# Shaping a minibinder against a clostridial HEPN domain

The target is a Cthe-2314-like HEPN domain-containing protein from Clostridia, and the sequence shown may be just one domain of it. The site is mostly helical, bringing together residues from near both ends of the chain.

Target sequence: MWLDRNELVSLDLKLTSDYGDIIPKIQIGYDLFNLIEHNTSIDTETKINLKEKAVICHQKIKMMLFAEKCAIENLNEFEVSQNMEMPCLFGDDETTLLYHTESTILFARNALDVVATIFHCIAFHERNDSFNKFTKKILKDENDKFIYLKSYLCEIDKLDTHAFRLLCGSERGRSLRDQIVHQTNIKLEYDEYKEGSNKEKLFIVLYKGEIVICYREFMRNFVMEVVEMISSISQKFILDELENQL

Starting binder, 73 residues: MYVSPENGQKILDIMKKQHAANPGLDQEEFVAYFAARVDNGEFSDEEMDILMAGVRTEEELMLVVAALYKKAQ

Predicted complex (target, then binder):
């Protein structure tokens, strides 16, 4: 279940600049295939289905990275316009930026939900399509079956601006995905009066204004954290399985 | 990365030899000493084939060594 050739070529061309190093280093699809193929507790038909999900997860990651790239390109074009005689107002470009921002967040959560189907099936022999449900079940494990995975999730759950907290939600605030789907747009603020050597004027606003982050820094960290989280969960799961089998 | 139980046991056997030769290391010290031995070429070619069979980098190997540390004690 691969992207068609035109889509693959288009993504490669658009991702060869800033994100080329991310894609070759992201062996998530390969690692997931190895985890599924070598599992001895699931039948062949289930392995085929889970491998199809691994392909879908990989595709969602590429869509997330493409959406983030499109967001940054849109912001760059807006900033170039600010040097012209008739500069664009931020409000003219806000809808396009919101589209790409929200698409990035939604594809990130979709990739996590797909990978959760795989891990939950392997770990618990149950059907599940929720990353939040999977991670909560790992965090509640009292049988020491998931020591490395639980430890990792506990550490990233302490970080208020980590993609894990932002995509799963917490007592501090609803997840970004829930905000997009149910209630509000993602809040962006443009500070048109900011000057100085750091000319970053676009910010994402989190937790009702308690945290305000430079938009480029946020988007870059967010997509990197999603990729690293899926890779780290895969590694920790393999290490936990190895330790339990010895 | 994928380390089979069979390959994991072989790695553990190599780790148990290190423990026997230099006991009393905590996890961080044990992993650091193991990594130094890899870097210094102290393992045979056969041992290196076993160690690297399921991993792509030395960093991944050290994660496996850290995970199996308690079992090697």
């Amino acid at each position: 279940m691969w992207l068609d050739r035109n889509e693959l070529v288009s993504l490669d061309l658009k991702l060869t600049s800033d994100y080329g190093d991310i894609i070759p280093k992201i062996q998530i699809g390969y690692d997931l295939f190895n985890l599924i193929e070598h599992n001895t507790s699931i039948d062949t038909e289930t392995k085929i289905n889970l491998k199809e999900k691994a392909v879908i997860c990989h595709q969602k990651i590429k869509m997330m990275l493409f959406a983030e790239k499109c967001a940054i390109e849109n912001l760059n074009e807006f900033e170039v316009s600010q040097n012209m005689e008739m500069p664009c107002l931020f409000g003219d470009d806000e809808t396009t930026l919101l589209y790409h921002t929200e698409s990035t967040i939604l594809f990130a959560r979709n990739a996590l939900d797909v990978v959760a189907t795989i891990f939950h099936c392997i770990a618990f022999h149950e059907r599940n399509d929720s990353f939040n449900k999977f991670t909560k079940k790992i965090l509640k494990d009292e049988n020491d079956k998931f020591i490395y995975l639980k430890s990792y999730l506990c550490e990233i759950d302490k970080l208020d601006t980590h993609a894990f907290r932002l995509l799963c939600g917490s007592e501090r605030g609803r997840s970004l995905r829930d905000q997009i789907v149910h209630q509000t747009n993602i809040k962006l603020e443009y500070d048109e009066y900011k000057e100085g050597s750091n000319k970053e004027k676009l910010f994402i606003v989190l937790y009702k204004g308690e945290i305000v982050i430079c938009y480029r820094e946020f988007m870059r960290n967010f997509v990197m954290e999603v990729v690293e989280m899926i890779s780290s969960i895969s590694q920790k799961f393999i290490l936990d399985e190895l330790e339990n089998q010895l | 990365m994928y380390v089979s139980p069979e390959n994991g046991q072989k790695i553990l056997d190599i780790m148990k030899k290190q423990h026997a030769a230099n006991p009393g290391l905590d996890q961080e010290e044990f992993v650091a000493y193991f990594a130094a031995r890899v870097d210094n070429g102290e393992f045979s070619d056969e041992e290196m084939d076993i160690l690297m069979a399921g991993v792509r980098t030395e960093e991944e190997l050290m994660l496996v060594v850290a995970a199996l540390y308690k079992k090697a004690q």

Every structure and outcome here is a model's prediction, not a laboratory measurement.

At the start, the binder's first few residues lie against target D31, N34, H38, Q235, L239, L242 and Q245. Binder R56, in a loop, reaches target Q27 and D31, while the binder's fourth helix meets Y148, L239, L242, E243 and L246. Each design makes two replacements in the parent sequence, meaning the best design so far, and is compared with it.

## Y to F at position 2, A to V at position 67

What is the predicted binding outcome of these replacements? A large improvement. Binder F2 keeps tyrosine's contacts with target N34 and H38 and adds L35 and I238, so dropping the hydroxyl may suit these nonpolar neighbors. Binder V67 loses a backbone hydrogen bond to target Y148, but still rests against Y148 and L239 and now reaches E243. The two share the credit, and both enter the parent sequence.

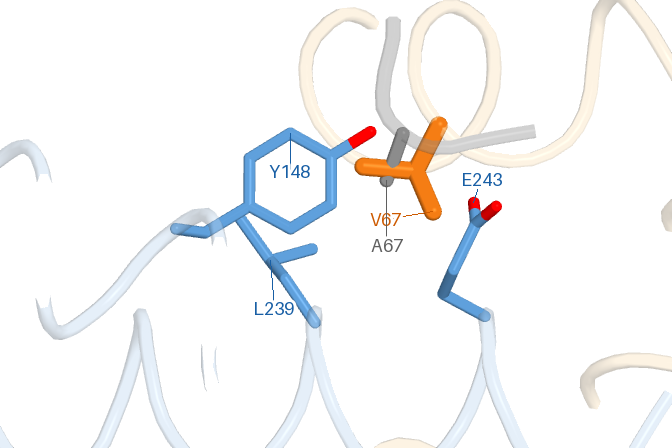
A to V at binder position 67, with the old side chain gray, the new one orange, and target Y148, L239 and E243 blue. Throughout, dashed lines are the polar contacts of just the one model drawn; the text follows the consensus of the predictions, so the two can differ.

## M to Q at position 1, V to D at position 67

How would this pair change modelled engagement with the target? It weakens engagement greatly, leaving no reliable pose. In the parent sequence, binder M1 lies against target Q235, I238 and L239, and V67 against Y148, L239 and E243. Both replacements bring polar groups to nonpolar surface, and aspartate may also repel E243.

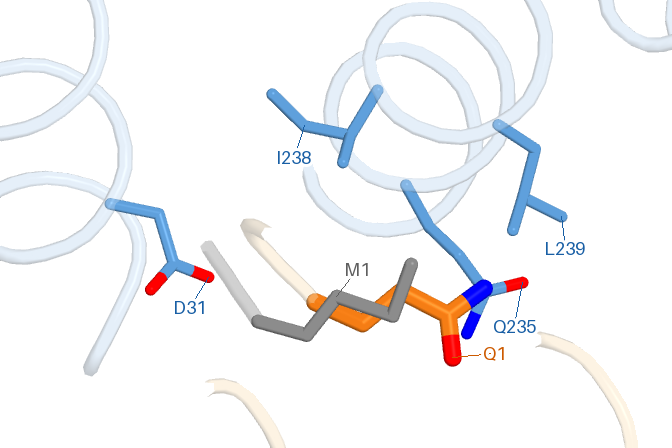
M to Q at position 1, laid onto the parent's pose beside target D31, Q235, I238 and L239.

## R to F at position 56, K to M at position 71

Is predicted binding increased, decreased or unchanged here? Sharply decreased. Binder F56 still touches target Q27 and Y30 but cannot form arginine's salt bridge with D31. Binder M71 stays against target E243 and L246, yet lacks the amino group to hydrogen-bond with their backbone. A new salt bridge from binder K70 to E243 apparently cannot compensate.

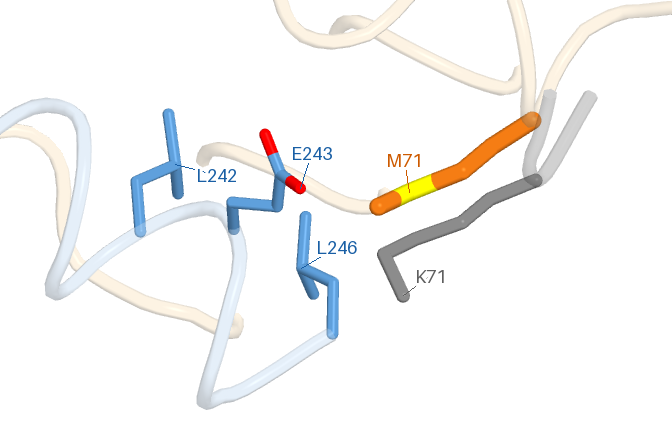
K to M at position 71, with target L242, E243 and L246.

## S to T at position 4, E to R at position 58

Where does this design land relative to the parent sequence? Above it, by prediction. Binder S4 only grazes target L242, whereas T4, with its extra methyl, settles against H38. Meanwhile, binder F2 trades H38 for D31. Position 58 makes no lasting target contact with either residue, so threonine is the more visible explanation, though an indirect effect of arginine remains possible. Both are carried forward.

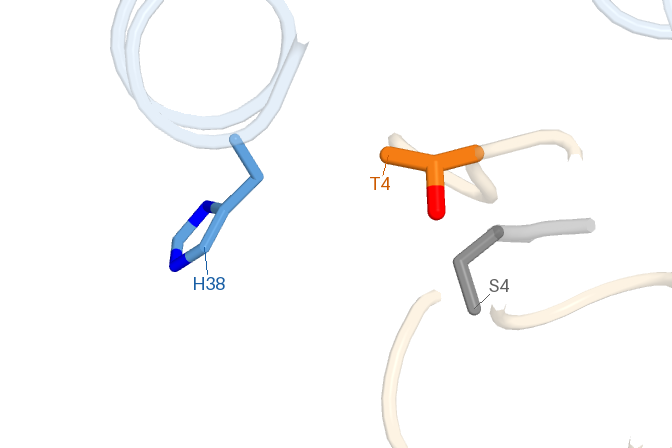
S to T at position 4, with target H38.

## M to R at position 52, R to F at position 56

How should this design rank against the parent sequence in predicted binding? Below it. Binder M52 has no steady target contact, but R52 touches the target's own M1 and W2 and hydrogen-bonds to that M1's backbone. Binder F56 moves onto target L3, L8 and Y30, giving up the hydrogen bond to Q27 and the salt bridge with D31. Those polar links seem worth more than the new contacts.

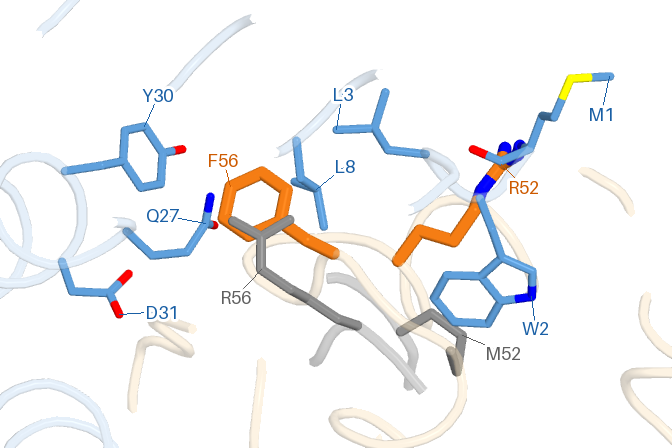
R to F at position 56 and M to R at position 52, with target M1, W2, L3, L8, Q27, Y30 and D31.

## M to R at position 1, T to V at position 4

Does this design lose predicted affinity? Yes, a great deal, and no dependable pose emerges. Arginine puts a charge where binder M1 meets target I238 and L239, probably a poor match. Valine keeps the shape of binder T4, which rests on target H38, but removes its hydroxyl. Either could contribute.

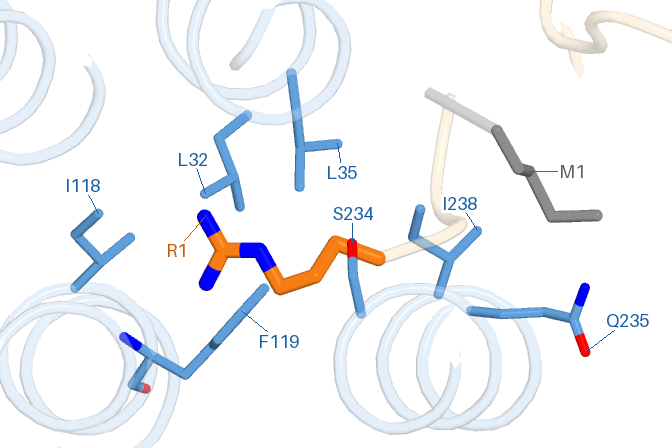
M to R at position 1, laid onto the parent's pose near target L35, Q235 and I238.

## R to D at position 56, K to F at position 71

What does the prediction give for this pair? A large reduction in binding. Binder D56 only brushes target Q27, and its negative charge cannot pair with D31 as arginine's does. Binder F71 keeps contact with target E243 and L246 but loses the hydrogen bonds to their backbone. Again binder K70 pairs with E243, without rescuing the design.

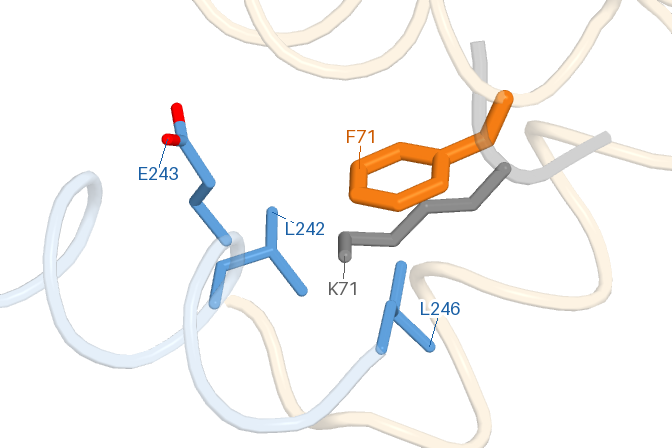
K to F at position 71, with target L242, E243 and L246.

## F to Y at position 2, V to I at position 64

How would these replacements alter computed engagement? They weaken it greatly. With the hydroxyl restored, binder Y2 leaves target D31 and L35 and lies against N34 and H38. Binder I64, although larger than valine, only skims target L239 and L242, where V64 sits against L242. A single added atom at each position seems to disturb the fit.

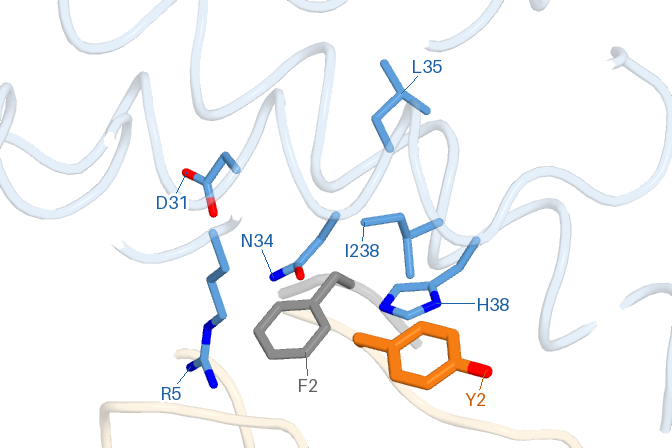
F to Y at position 2, with target D31, N34, L35, H38 and I238.

## L to F at position 63, V to S at position 64

Does predicted binding rise, fall or hold? It falls steeply, and the binder has no trustworthy placement. Binder L63 is only just within reach of target Q235 and L239, and a rigid ring may be hard to accommodate there. Serine removes the nonpolar surface that binder V64 offers target L242. Either change might also unsettle the helix.

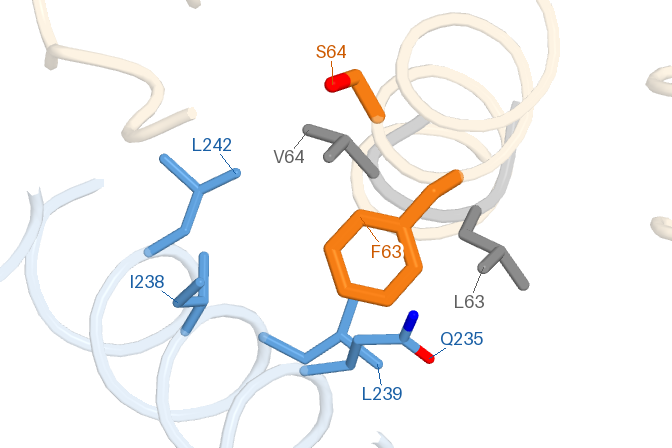
L to F at position 63 and V to S at position 64, with target Q235, I238, L239 and L242.

## M to I at position 1, L to K at position 63

Where does the prediction place this design? Far below the parent sequence. Binder I1 keeps target Q235 and L239 but loses I238 and the backbone hydrogen bond to D31. Binder K63 gains a hydrogen bond to target Q235. Binder F2 slides from D31 and L35 toward E37 and H38, suggesting that the opening loop has been displaced.

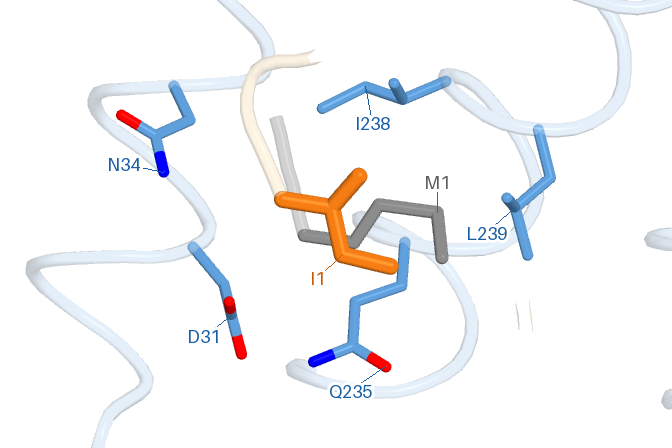
M to I at position 1, with target D31, N34, Q235, I238 and L239.

## V to I at position 3, E to D at position 6

How does this design rank in modelled binding? Below the parent sequence. Binder I3 touches target L242 just as valine does, and D6 loses only a faint contact with T40. The effect may be indirect: binder F2 leaves target D31 and L35, and T4 leaves H38.

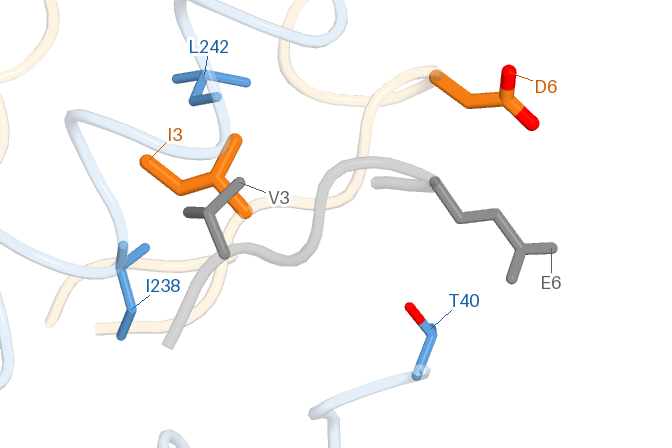
V to I at position 3 and E to D at position 6, with target T40, I238 and L242.

## V to K at position 3, L to F at position 68

Is affinity expected to drop with this pair? Yes, severely, with no credible pose remaining. Binder V3 and L68 both rest on target L242, and L68 also meets L246. Lysine brings charge to this leucine surface and phenylalanine brings bulk, either of which could spoil the fit.

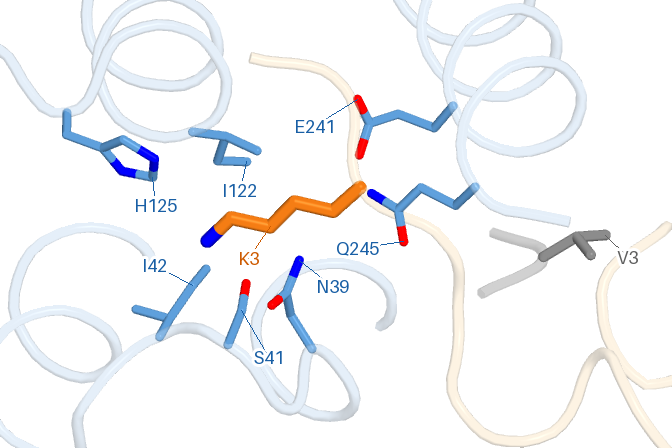
V to K at position 3, laid onto the parent's pose near target N39, S41, I42, E241 and Q245.

## M to F at position 1, F to L at position 2

What is the computed outcome for binding? A reduction. Binder F1 preserves methionine's contacts, including the backbone hydrogen bond to target D31. Binder L2, however, exchanges D31 and L35 for H38, and binder T4, V64 and L68 each lose a contact. The missing ring at position 2 is a plausible cause, though it is not isolated.

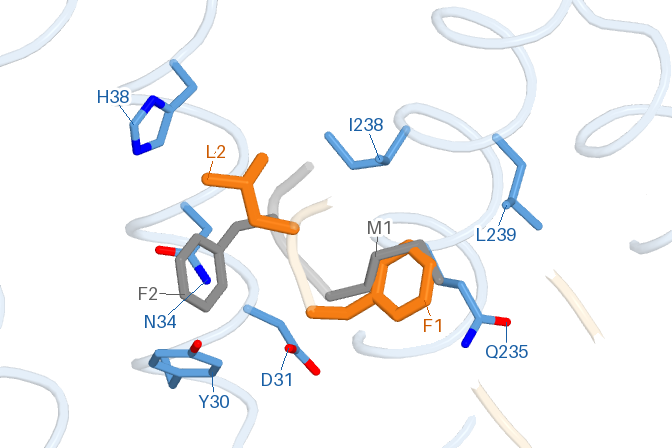
M to F at position 1 and F to L at position 2, with target D31, N34, H38, Q235, I238 and L239.

## E to D at position 6, L to V at position 68

What would these replacements do to predicted engagement? Weaken it greatly. Binder D6 again loses the faint touch on target T40. Binder V68 keeps target L246 but no longer reaches L242. Valine is shorter than leucine and less comfortable in a helix, and both properties may matter.

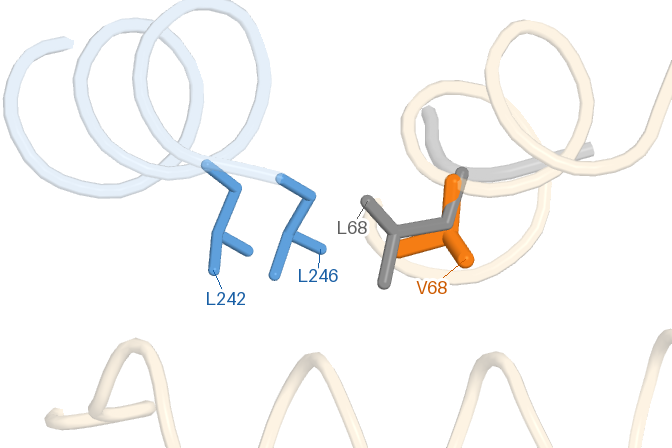
L to V at position 68, with target L242 and L246.

## Q to M at position 9, R to K at position 56

Is modelled binding increased, decreased or unchanged? Greatly decreased. Binder M9 makes fuller contact with target L246 than glutamine does. Binder K56 keeps the salt bridge with target D31 but loses Q27, while F2 leaves D31 and L35. Charge alone seems insufficient at position 56, where arginine's broad tip can serve two partners.

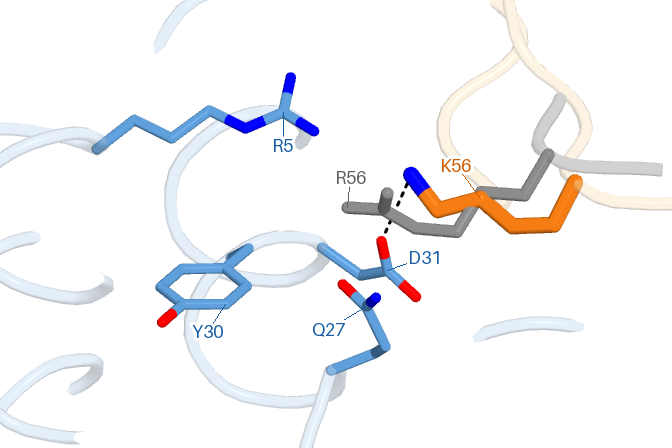
R to K at position 56, with target R5, Q27, Y30 and D31.

## Q to E at position 9, V to I at position 64

Where does this design land in the predictions? Below the parent sequence. Binder E9 moves from grazing target L246 to resting against it, and I64 retains valine's contact with L242. The contacts do not explain the decline, though placing a charge beside a leucine could be costly.

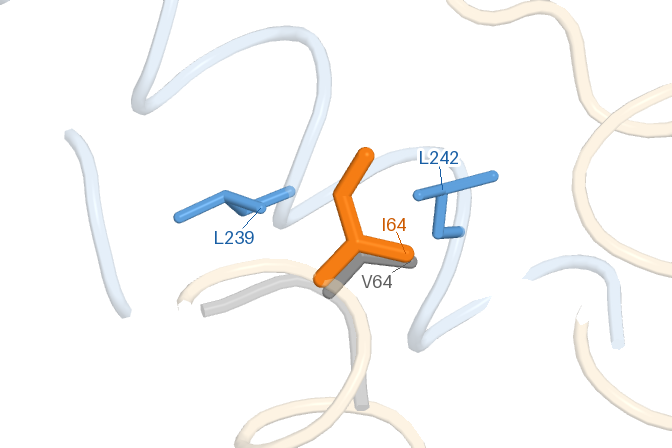
V to I at position 64, with target L239 and L242.

## F to L at position 2, K to R at position 71

How should this design rank for expected binding? Far below the parent sequence, with no convincing pose. Leucine removes the binder ring that meets target D31, N34 and L35. Arginine keeps binder K71's charge but may not reproduce its hydrogen bonds to the backbone of target E243 and L246. The earlier design with L2 does hold a pose, which casts some suspicion on R71, although that design also carries F1.

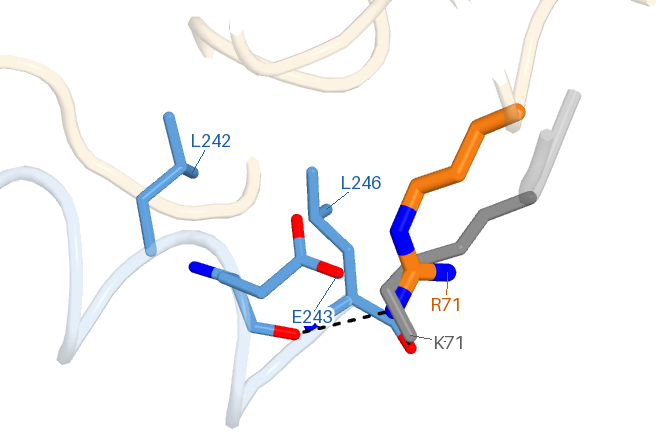
K to R at position 71, with target L242, E243 and L246.

## F to H at position 2, Q to E at position 9

Does this design lose computed affinity? Yes, by a wide margin. Binder H2, smaller and more polar than phenylalanine, abandons target D31, N34 and L35 for H38. Binder E9 again touches target L246. Elsewhere, binder R56 loses its hydrogen bond to target Q27, and binder E60 approaches the like-charged D31. The deeper fall than with E9 and I64 suggests that histidine suits this spot poorly.

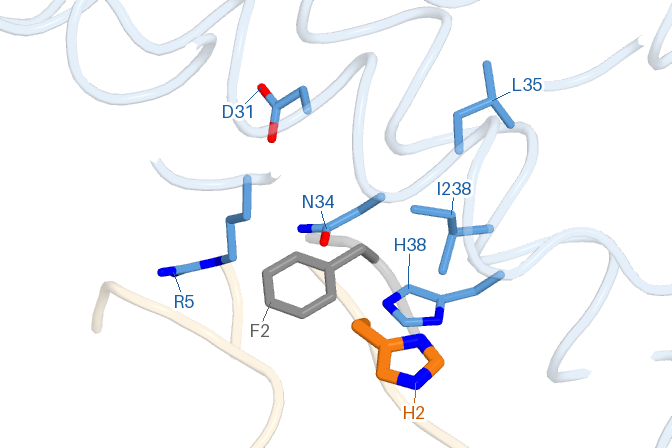
F to H at position 2, with target D31, N34, L35, H38 and I238.

## The best design and what the target favors

The best design is the fourth, which ranks far above the start and has a confidently predicted interface. It carries Y to F at position 2, S to T at position 4, E to R at position 58 and A to V at position 67.

Final binder: MFVTPENGQKILDIMKKQHAANPGLDQEEFVAYFAARVDNGEFSDEEMDILMAGVRTREELMLVVAVLYKKAQ

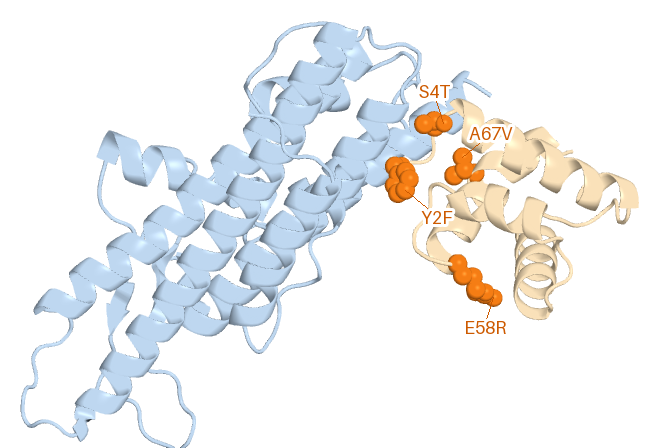
The whole final complex, with the target pale blue, the binder pale orange and side chains that differ from the start as orange spheres.

Because replacements come in pairs, preferences at single positions remain inferences. In the binder's opening loop, the predictions favor flexible, nonpolar M1 against target Q235, I238 and L239, a plain aromatic F2 against D31, N34 and L35, compact V3 on L242, and T4 on H38. On the fourth helix, they favor closely fitted aliphatic side chains: V64 and L68 on target L242, and V67 on Y148 and L239.

Two positive binder residues complete the interface, with R56 linking target Q27 and D31, and K71 hydrogen-bonding to the backbone of E243 and L246. The predictions argue against exchanging either, even for the same charge. They also discourage polar or charged groups on the nonpolar patch, resizing the side chains around target L242, and new contacts that come at the cost of the opening loop's position.